The surface this binder covers on the bacterial spore coat polysaccharide biosynthesis protein SpsF takes in a leucine-rich helix, the largely hydrophobic face of several strands, and the loops around them. The binder is a helical miniprotein of 63 residues. All structures and binding outcomes here are inferred by computation, not observed.

Target sequence: MEFGANIGLNLRALKLLYPEQNQYAVEINSDAAGELRKHLRPENVFETSILEFEPLKASQGGCELVLIKGVLIHMDPEVLEQVYARLYEATRRYLMVCEYYNPTPVSVDYRGHKNRLFKRDFCGEILDLYPSLQLIDYGFMYHRDPGFPQDDVTWFLMERR

Starting binder: SLEEYFEKILKLLSSILSDETLSKLVKQFEDGELKSEEEINNVAQIIKIFVKSNKYLDKVLKR

Computed backbone of the complex, before any changes:
Amino acid sequence: MEFGANIGLNLRALKLLYPEQNQYAVEINSDAAGELRKHLRPENVFETSILEFEPLKASQGGCELVLIKGVLIHMDPEVLEQVYARLYEATRRYLMVCEYYNPTPVSVDYRGHKNRLFKRDFCGEILDLYPSLQLIDYGFMYHRDPGFPQDDVTWFLMERR
Amino acid sequence: SLEEYFEKILKLLSSILSDETLSKLVKQFEDGELKSEEEINNVAQIIKIFVKSNKYLDKVLKR
Repeated sequence: MEFGANIGLNLRALKLLYPEQNQYAVEINSDAAGELRKHLRPENVFETSILEFEPLKASQGGCELVLIKGVLIHMDPEVLEQVYARLYEATRRYLMVCEYYNPTPVSVDYRGHKNRLFKRDFCGEILDLYPSLQLIDYGFMYHRDPGFPQDDVTWFLMERR
Repeated sequence: SLEEYFEKILKLLSSILSDETLSKLVKQFEDGELKSEEEINNVAQIIKIFVKSNKYLDKVLKR
């Protein structure tokens, strides 16, 4: 399941690696949700906000893999604990968080707009709230990588035990 | 060109993906599903992240 799936580029990439898996998407934008329905079963596309989404009603006890990428950094810090609850409720086994990282909370201007991007230790905050999650792997995608020179991204893989 | 950029990224991914998976990625591009360098980069980033994580995920997701 991907939270904030947009038009589904991440889910389509995952389909190449795991073609036998049913995919689920949470996306609030109606045009993007329409695009998702071209590649996913319509009943697996949840056109709603993350805050209003109810993972336990939407799936049979959650998903084996939950992904969130480039979403938490845009959310108001005041709602993060509620978003973390939705991610945890959806996670039967693995939770993958792919965001910009900072060891402490900072806000950064984004495309000329003040305080529109929030960097922090999202994984650490999730681990502190949910003791049944364990960090099992993590890594760094570097902007000077010869094949992928874009933004730095940190990924964290957690397992629900 | 977008085609030249895609071929560059495809060459870099060829060391970590099977020929079958590479062929499916080429089909996505030929079908017009990847419309910019940014979209190609997003696909490549996800592939790299999940290939690095495969020792945990393959046991569950490749059944």

The binder's third helix lies across the target's strands, its second meets the target's helix, and its first reaches the loop around target Gly147. Each variant edits the binder and is compared with the incumbent, the best design so far.

Where does the variant with tryptophan in place of Phe50 stand relative to the starting design?

Result: Far behind in predicted binding. Phe50, on the third helix, sits among target Leu14, Leu65, Leu67 and Met96. Tryptophan keeps these partners and adds target Leu17 and Tyr18, but binder Leu61 loses target Leu65. The larger ring may crowd a site that phenylalanine already fills.

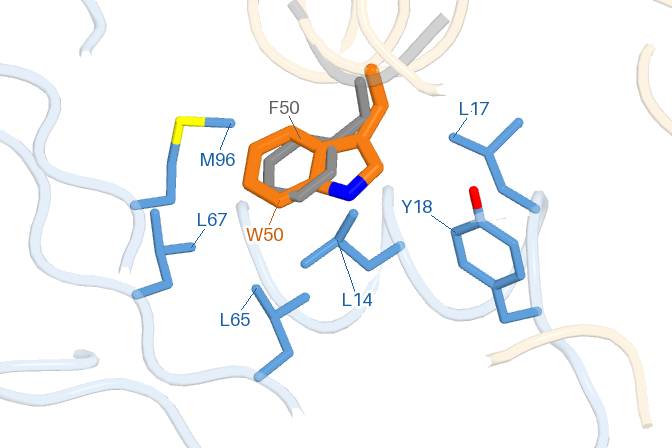
Tryptophan (orange) in place of Phe50 (gray), with target Leu14, Leu17, Tyr18, Leu65, Leu67 and Met96 in blue. Each close-up shows one of several predicted models, with close polar atoms joined by dashes; the discussion ignores those that don't recur across predictions.

True or false: the variant with asparagine in place of Tyr56 is predicted to bind about as well as the incumbent?

Result: True, and the incumbent stays. Tyr56, late in the third helix, lies against target Tyr94, Ile136, Asp137 and Leu157 and hydrogen-bonds to the first two. Asparagine only grazes that Tyr94. The contacts do not explain why so much can be lost so cheaply.

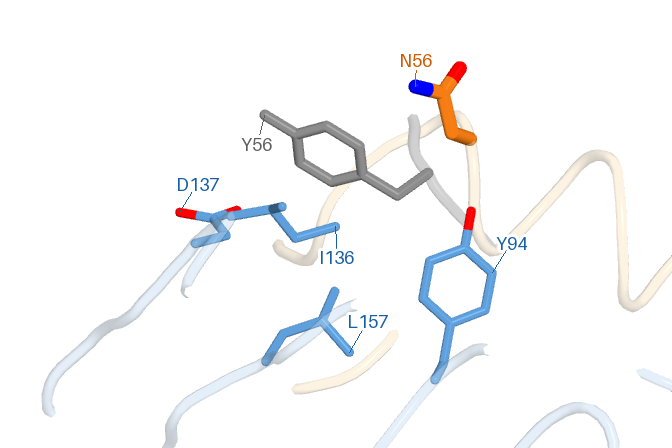
Asparagine in place of Tyr56, with target Tyr94, Ile136, Asp137 and Leu157.

With glutamate in place of Leu12, is binding tightened or loosened?

Result: Tightened, by prediction, and Glu12 is carried forward. Both side chains reach from the first helix to target Gly147, but glutamate brings a like charge near target Asp145, whose salt bridge with binder Lys48 disappears. Any benefit may therefore be indirect: binder Asn42 gains hydrogen bonds to target Asn10 and Lys69, and binder Leu57 meets target Leu65.

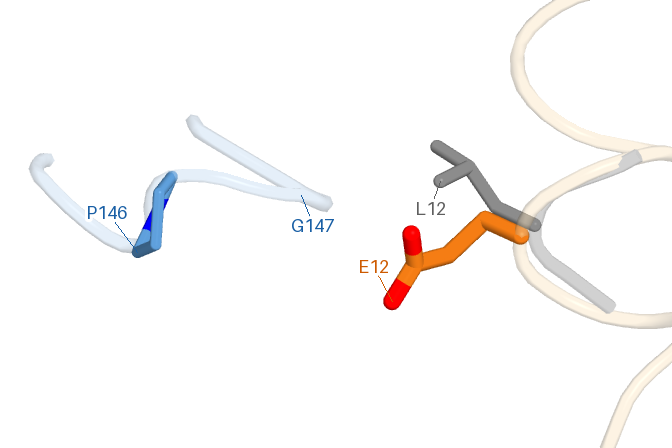
Glutamate in place of Leu12, with target Pro146 and Gly147.

Is the variant with aspartate in place of Asn41 and glutamate in place of Gln45 predicted to improve on the incumbent?

Result: No, it is roughly equal, and neither edit is kept. On the third helix, Glu45 turns a hydrogen bond with target Lys69 into a salt bridge, while both edited positions let go of target Phe148 and Gln150. Better charge pairing may offset the lost packing.

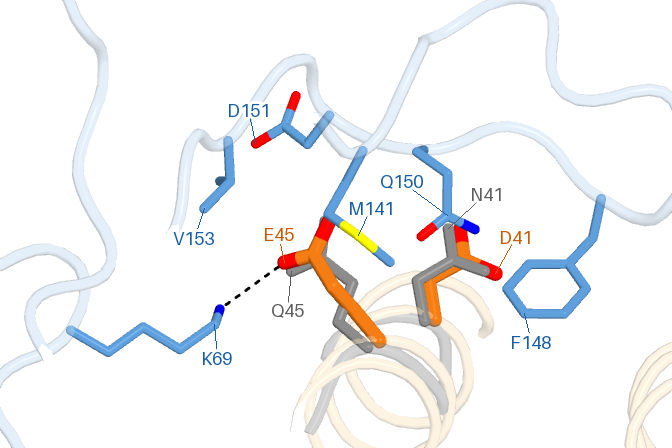
Aspartate and glutamate in place of Asn41 and Gln45, with target Lys69, Met141, Phe148 and Gln150.

How do tyrosine in place of Gln28 and glycine in place of Glu33 alter the interaction?

Result: The modelled interaction is diminished. Gln28, on the second helix, hydrogen-bonds to the backbone of target Arg12 and touches target Leu16; tyrosine merely rests against the arginine. In the following loop, glycine gives up Glu33's salt bridge to that same arginine. Either loss could be responsible.

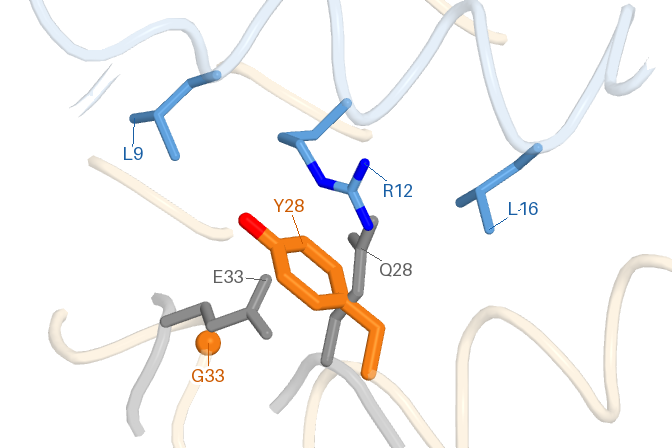
Tyrosine and glycine in place of Gln28 and Glu33, with target Leu9, Arg12 and Leu16.

Where does the variant with only tyrosine in place of Gln28 stand against the incumbent?

Result: Behind it in predicted binding, even with Glu33 intact. Tyrosine hydrogen-bonds to target Arg12, but glutamine's bond to that residue's backbone is gone, as is its contact with target Leu16. The slimmer amide seems to fit this helix better.

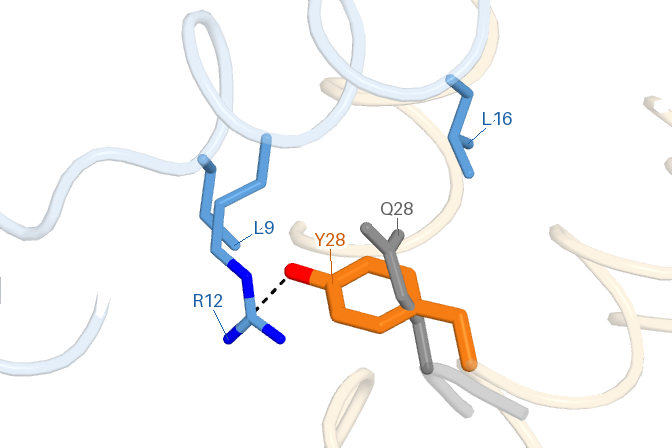
Tyrosine in place of Gln28, with target Leu9, Arg12 and Leu16.

True or false: phenylalanine in place of Leu61 leaves predicted binding about the same?

Result: False; the variant is predicted to bind worse. Leu61, in the binder's tail, nestles against target Tyr18, Gln21 and Leu65. Phenylalanine adds target Glu64, yet binder Gln28 and Asn42 lose their hydrogen bonds to the target. Accommodating the ring may shift this binder as a whole.

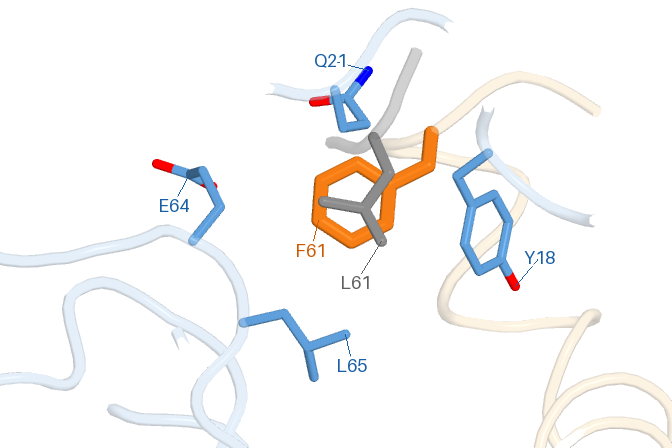
Phenylalanine in place of Leu61, with target Tyr18, Gln21, Glu64 and Leu65.

Does leucine in place of Lys62 tighten or loosen binding?

Result: It is expected to loosen binding greatly. This tail lysine lies against target Glu20 and makes a backbone hydrogen bond to target Gln21. Leucine abandons both for target Tyr18, and binder Asn42 loses its hydrogen bonds. A positive, flexible side chain probably suits this polar, acidic spot better.

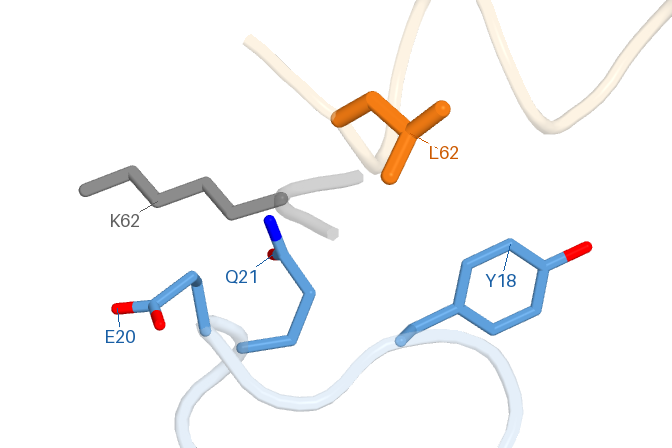
Leucine in place of Lys62, with target Tyr18, Glu20 and Gln21.

Is an improvement predicted with leucine in place of Glu33 and arginine in place of Glu39?

Result: No, a large step backward. Leucine touches target Arg12 but cannot form a salt bridge with it. Position 39, on the third helix, contacts target Leu9 either way. Removing two acids and adding a base near the target's arginine is plausibly unfavorable, though the edits cannot be separated.

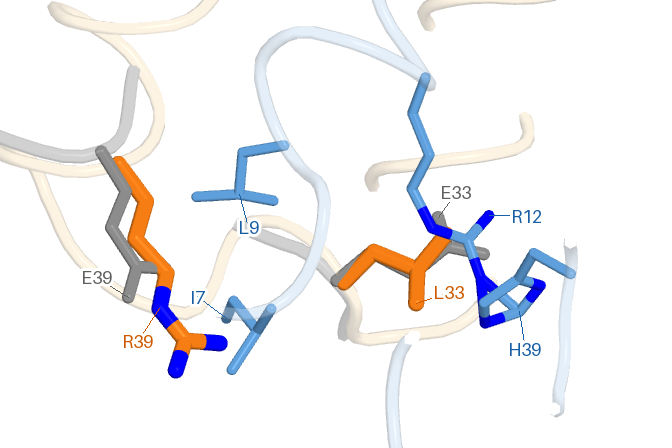
Leucine and arginine in place of Glu33 and Glu39, with target Ile7, Leu9, Arg12 and His39.

What do arginine in place of Ile47 and glutamine in place of Leu57 do to the interaction?

Result: It is sharply diminished in the prediction. On the third helix, Ile47 skims target Ala13, Leu16 and Leu17, while Leu57 rests on target Leu65 and Tyr94. The variant cannot be placed reliably, so its contacts are unknown. Polar side chains presumably suit these hydrophobic patches poorly.

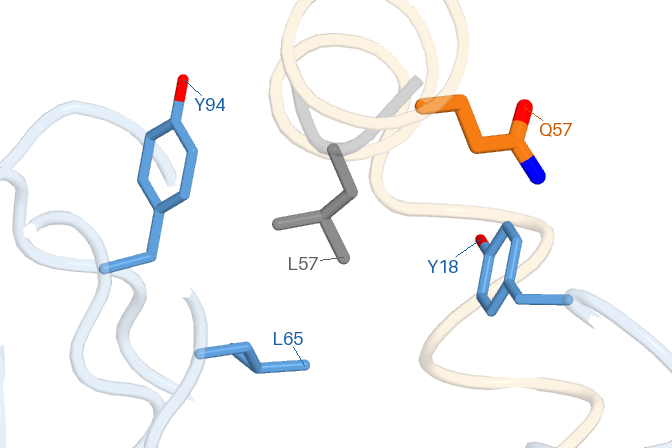
Glutamine in place of Leu57, with target Tyr18, Leu65 and Tyr94.

How does the variant with aspartate in place of Asn54 and lysine in place of Arg63 compare with the incumbent?

Result: It falls far behind in computed binding. Asn54, on the third helix, only brushes target Tyr18, whereas aspartate hydrogen-bonds to it. However, binder Asp58 loses its own bond to that tyrosine, and the terminal lysine does not lean on it as arginine did. The new bond may come at the expense of a better arrangement.

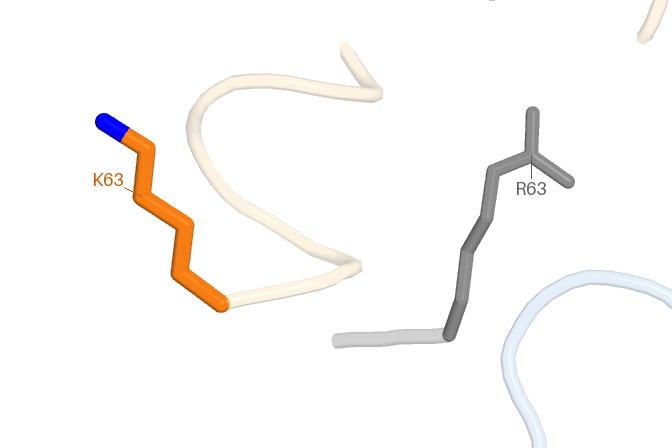
Lysine in place of Arg63, with the old binder laid onto the new pose.

True or false: the variant with valine in place of Leu61 and the incumbent are expected to bind about equally?

Result: False; predicted binding is far worse. Valine keeps target Tyr18 and makes a backbone hydrogen bond to target Gln21, but no longer meets target Leu65. Binder Gln28 and Asn42 also lose their hydrogen bonds. Valine is probably too short to seat the tail against the strand.

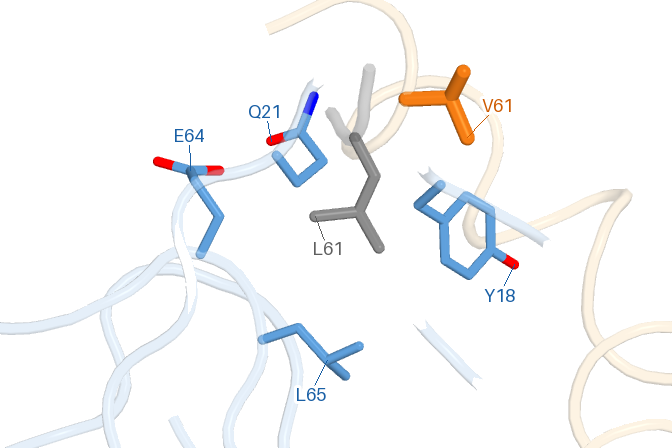
Valine in place of Leu61, with target Tyr18, Gln21, Glu64 and Leu65.

With leucine in place of Glu33 and arginine in place of Leu34, is binding tightened or loosened?

Result: Much loosened, as modelled. In this binder loop, Leu33 lies against target Leu9 and Arg12 without the salt bridge, and Arg34 finds no lasting partner where leucine grazed target Leu9. The loop again becomes more positive beside an arginine, a likely cost, although neither edit is tested alone.

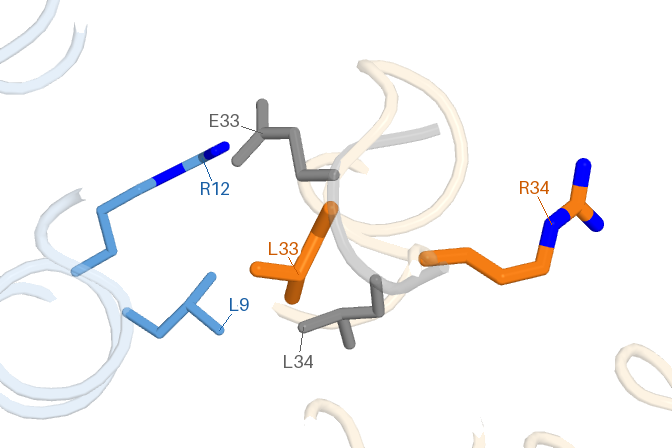
Leucine and arginine in place of Glu33 and Leu34, with target Leu9 and Arg12.

Are arginine in place of Lys24 and methionine in place of Ile46 predicted to improve on the incumbent?

Result: Yes, and both are carried forward with Glu12. On the second helix, Lys24 hardly reaches target Leu16, whereas arginine hydrogen-bonds to its backbone and lies against both it and target Pro19. On the third, methionine keeps target Asn10 and Lys69 and trades Ala13 and Leu14 of the target's helix for Leu67 on a strand. Binder Gln45 loses its bond to target Lys69. Arginine's hydrogen bonding, methionine's flexible reach, or both may account for the gain.

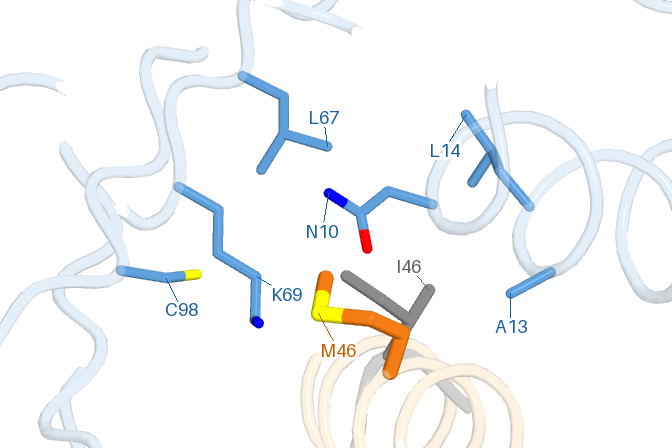
Methionine in place of Ile46, with target Asn10, Ala13, Leu14, Leu67 and Lys69.

On this new incumbent, how does phenylalanine in place of Leu61 alter the interaction?

Result: Predicted binding is about unchanged, and leucine stays. The ring again adds target Glu64 to leucine's partners, but this time binder Gln28 and Asn42 lose no hydrogen bonds. Its cost appears to depend on the rest of the binder.

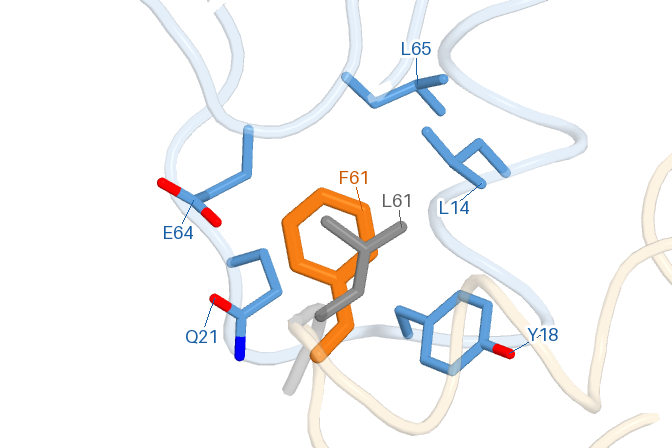
Phenylalanine in place of Leu61, with target Leu14, Tyr18, Gln21, Glu64 and Leu65.

Where does the variant with isoleucine in place of Leu61 and leucine in place of Lys62 stand?

Result: Far behind the incumbent, by prediction. Isoleucine, branched near the backbone like valine, misses target Leu65. Leu62 has no stable partner, forfeiting lysine's backbone hydrogen bonds with target Glu20 and Gln21. Both changes echo earlier setbacks, so both may contribute.

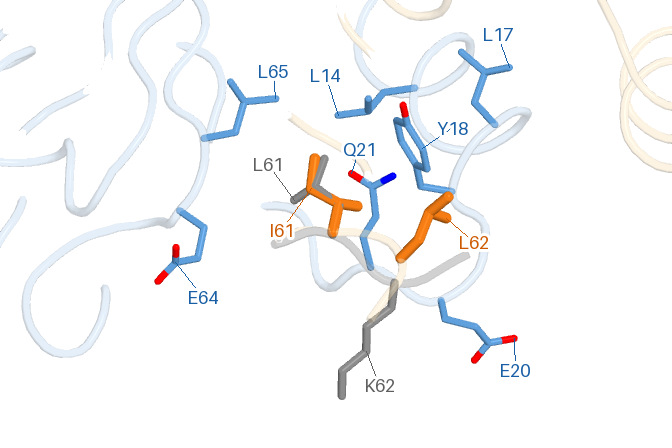
Isoleucine and leucine in place of Leu61 and Lys62, with target Tyr18, Glu20, Gln21 and Leu65.

True or false: with tyrosine in place of Gln28 and leucine in place of Val60, predicted binding matches the incumbent's?

Result: False; it is computed to be far worse. Tyrosine again loses target Leu16 and the bond to the backbone of target Arg12. At the end of the third helix, leucine touches target Glu64 and Tyr94 just as valine does. Tyrosine is the likelier cause, given its earlier effect alone, but leucine's extra bulk may also matter.

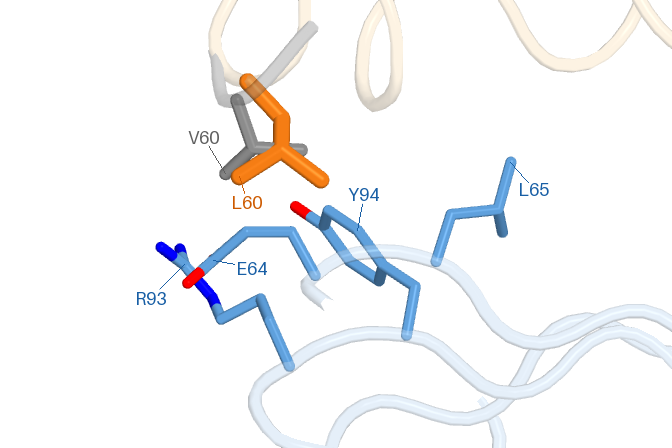
Leucine in place of Val60, with target Glu64, Leu65, Arg93 and Tyr94.

The best design overall has glutamate in place of Leu12, arginine in place of Lys24 and methionine in place of Ile46. It is predicted to bind far better than the starting design, and its interface is modelled with confidence.

Final binder: SLEEYFEKILKELSSILSDETLSRLVKQFEDGELKSEEEINNVAQMIKIFVKSNKYLDKVLKR

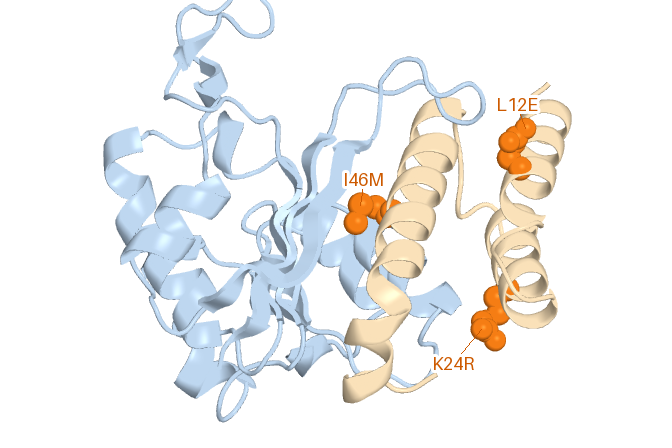
The final complex, with the target pale blue, the binder pale orange and the side chains that differ from the start as orange spheres.

For this target, the predictions favor a hydrophobic third helix with carefully sized side chains. Binder Met46, Ile49, Phe50 and Leu57 cover the target's strands and adjoining helix, with phenylalanine preferred to tryptophan at 50. Binder Tyr56, despite its extensive contacts, can give way to asparagine. In the tail, the predictions favor leucine at 61, reaching target Leu65, and lysine at 62, beside target Glu20.

Around that core, they favor polar binder residues that grip the target's helix: Gln28 and Glu33 at target Arg12, and Arg24, tested only alongside Met46, at target Leu16. Glutamate is preferred to leucine at binder position 12, for less evident reasons. They argue against tyrosine at 28, valine at 61, leucine at 62, making 47 and 57 polar together, and combinations that remove the negative charge facing target Arg12.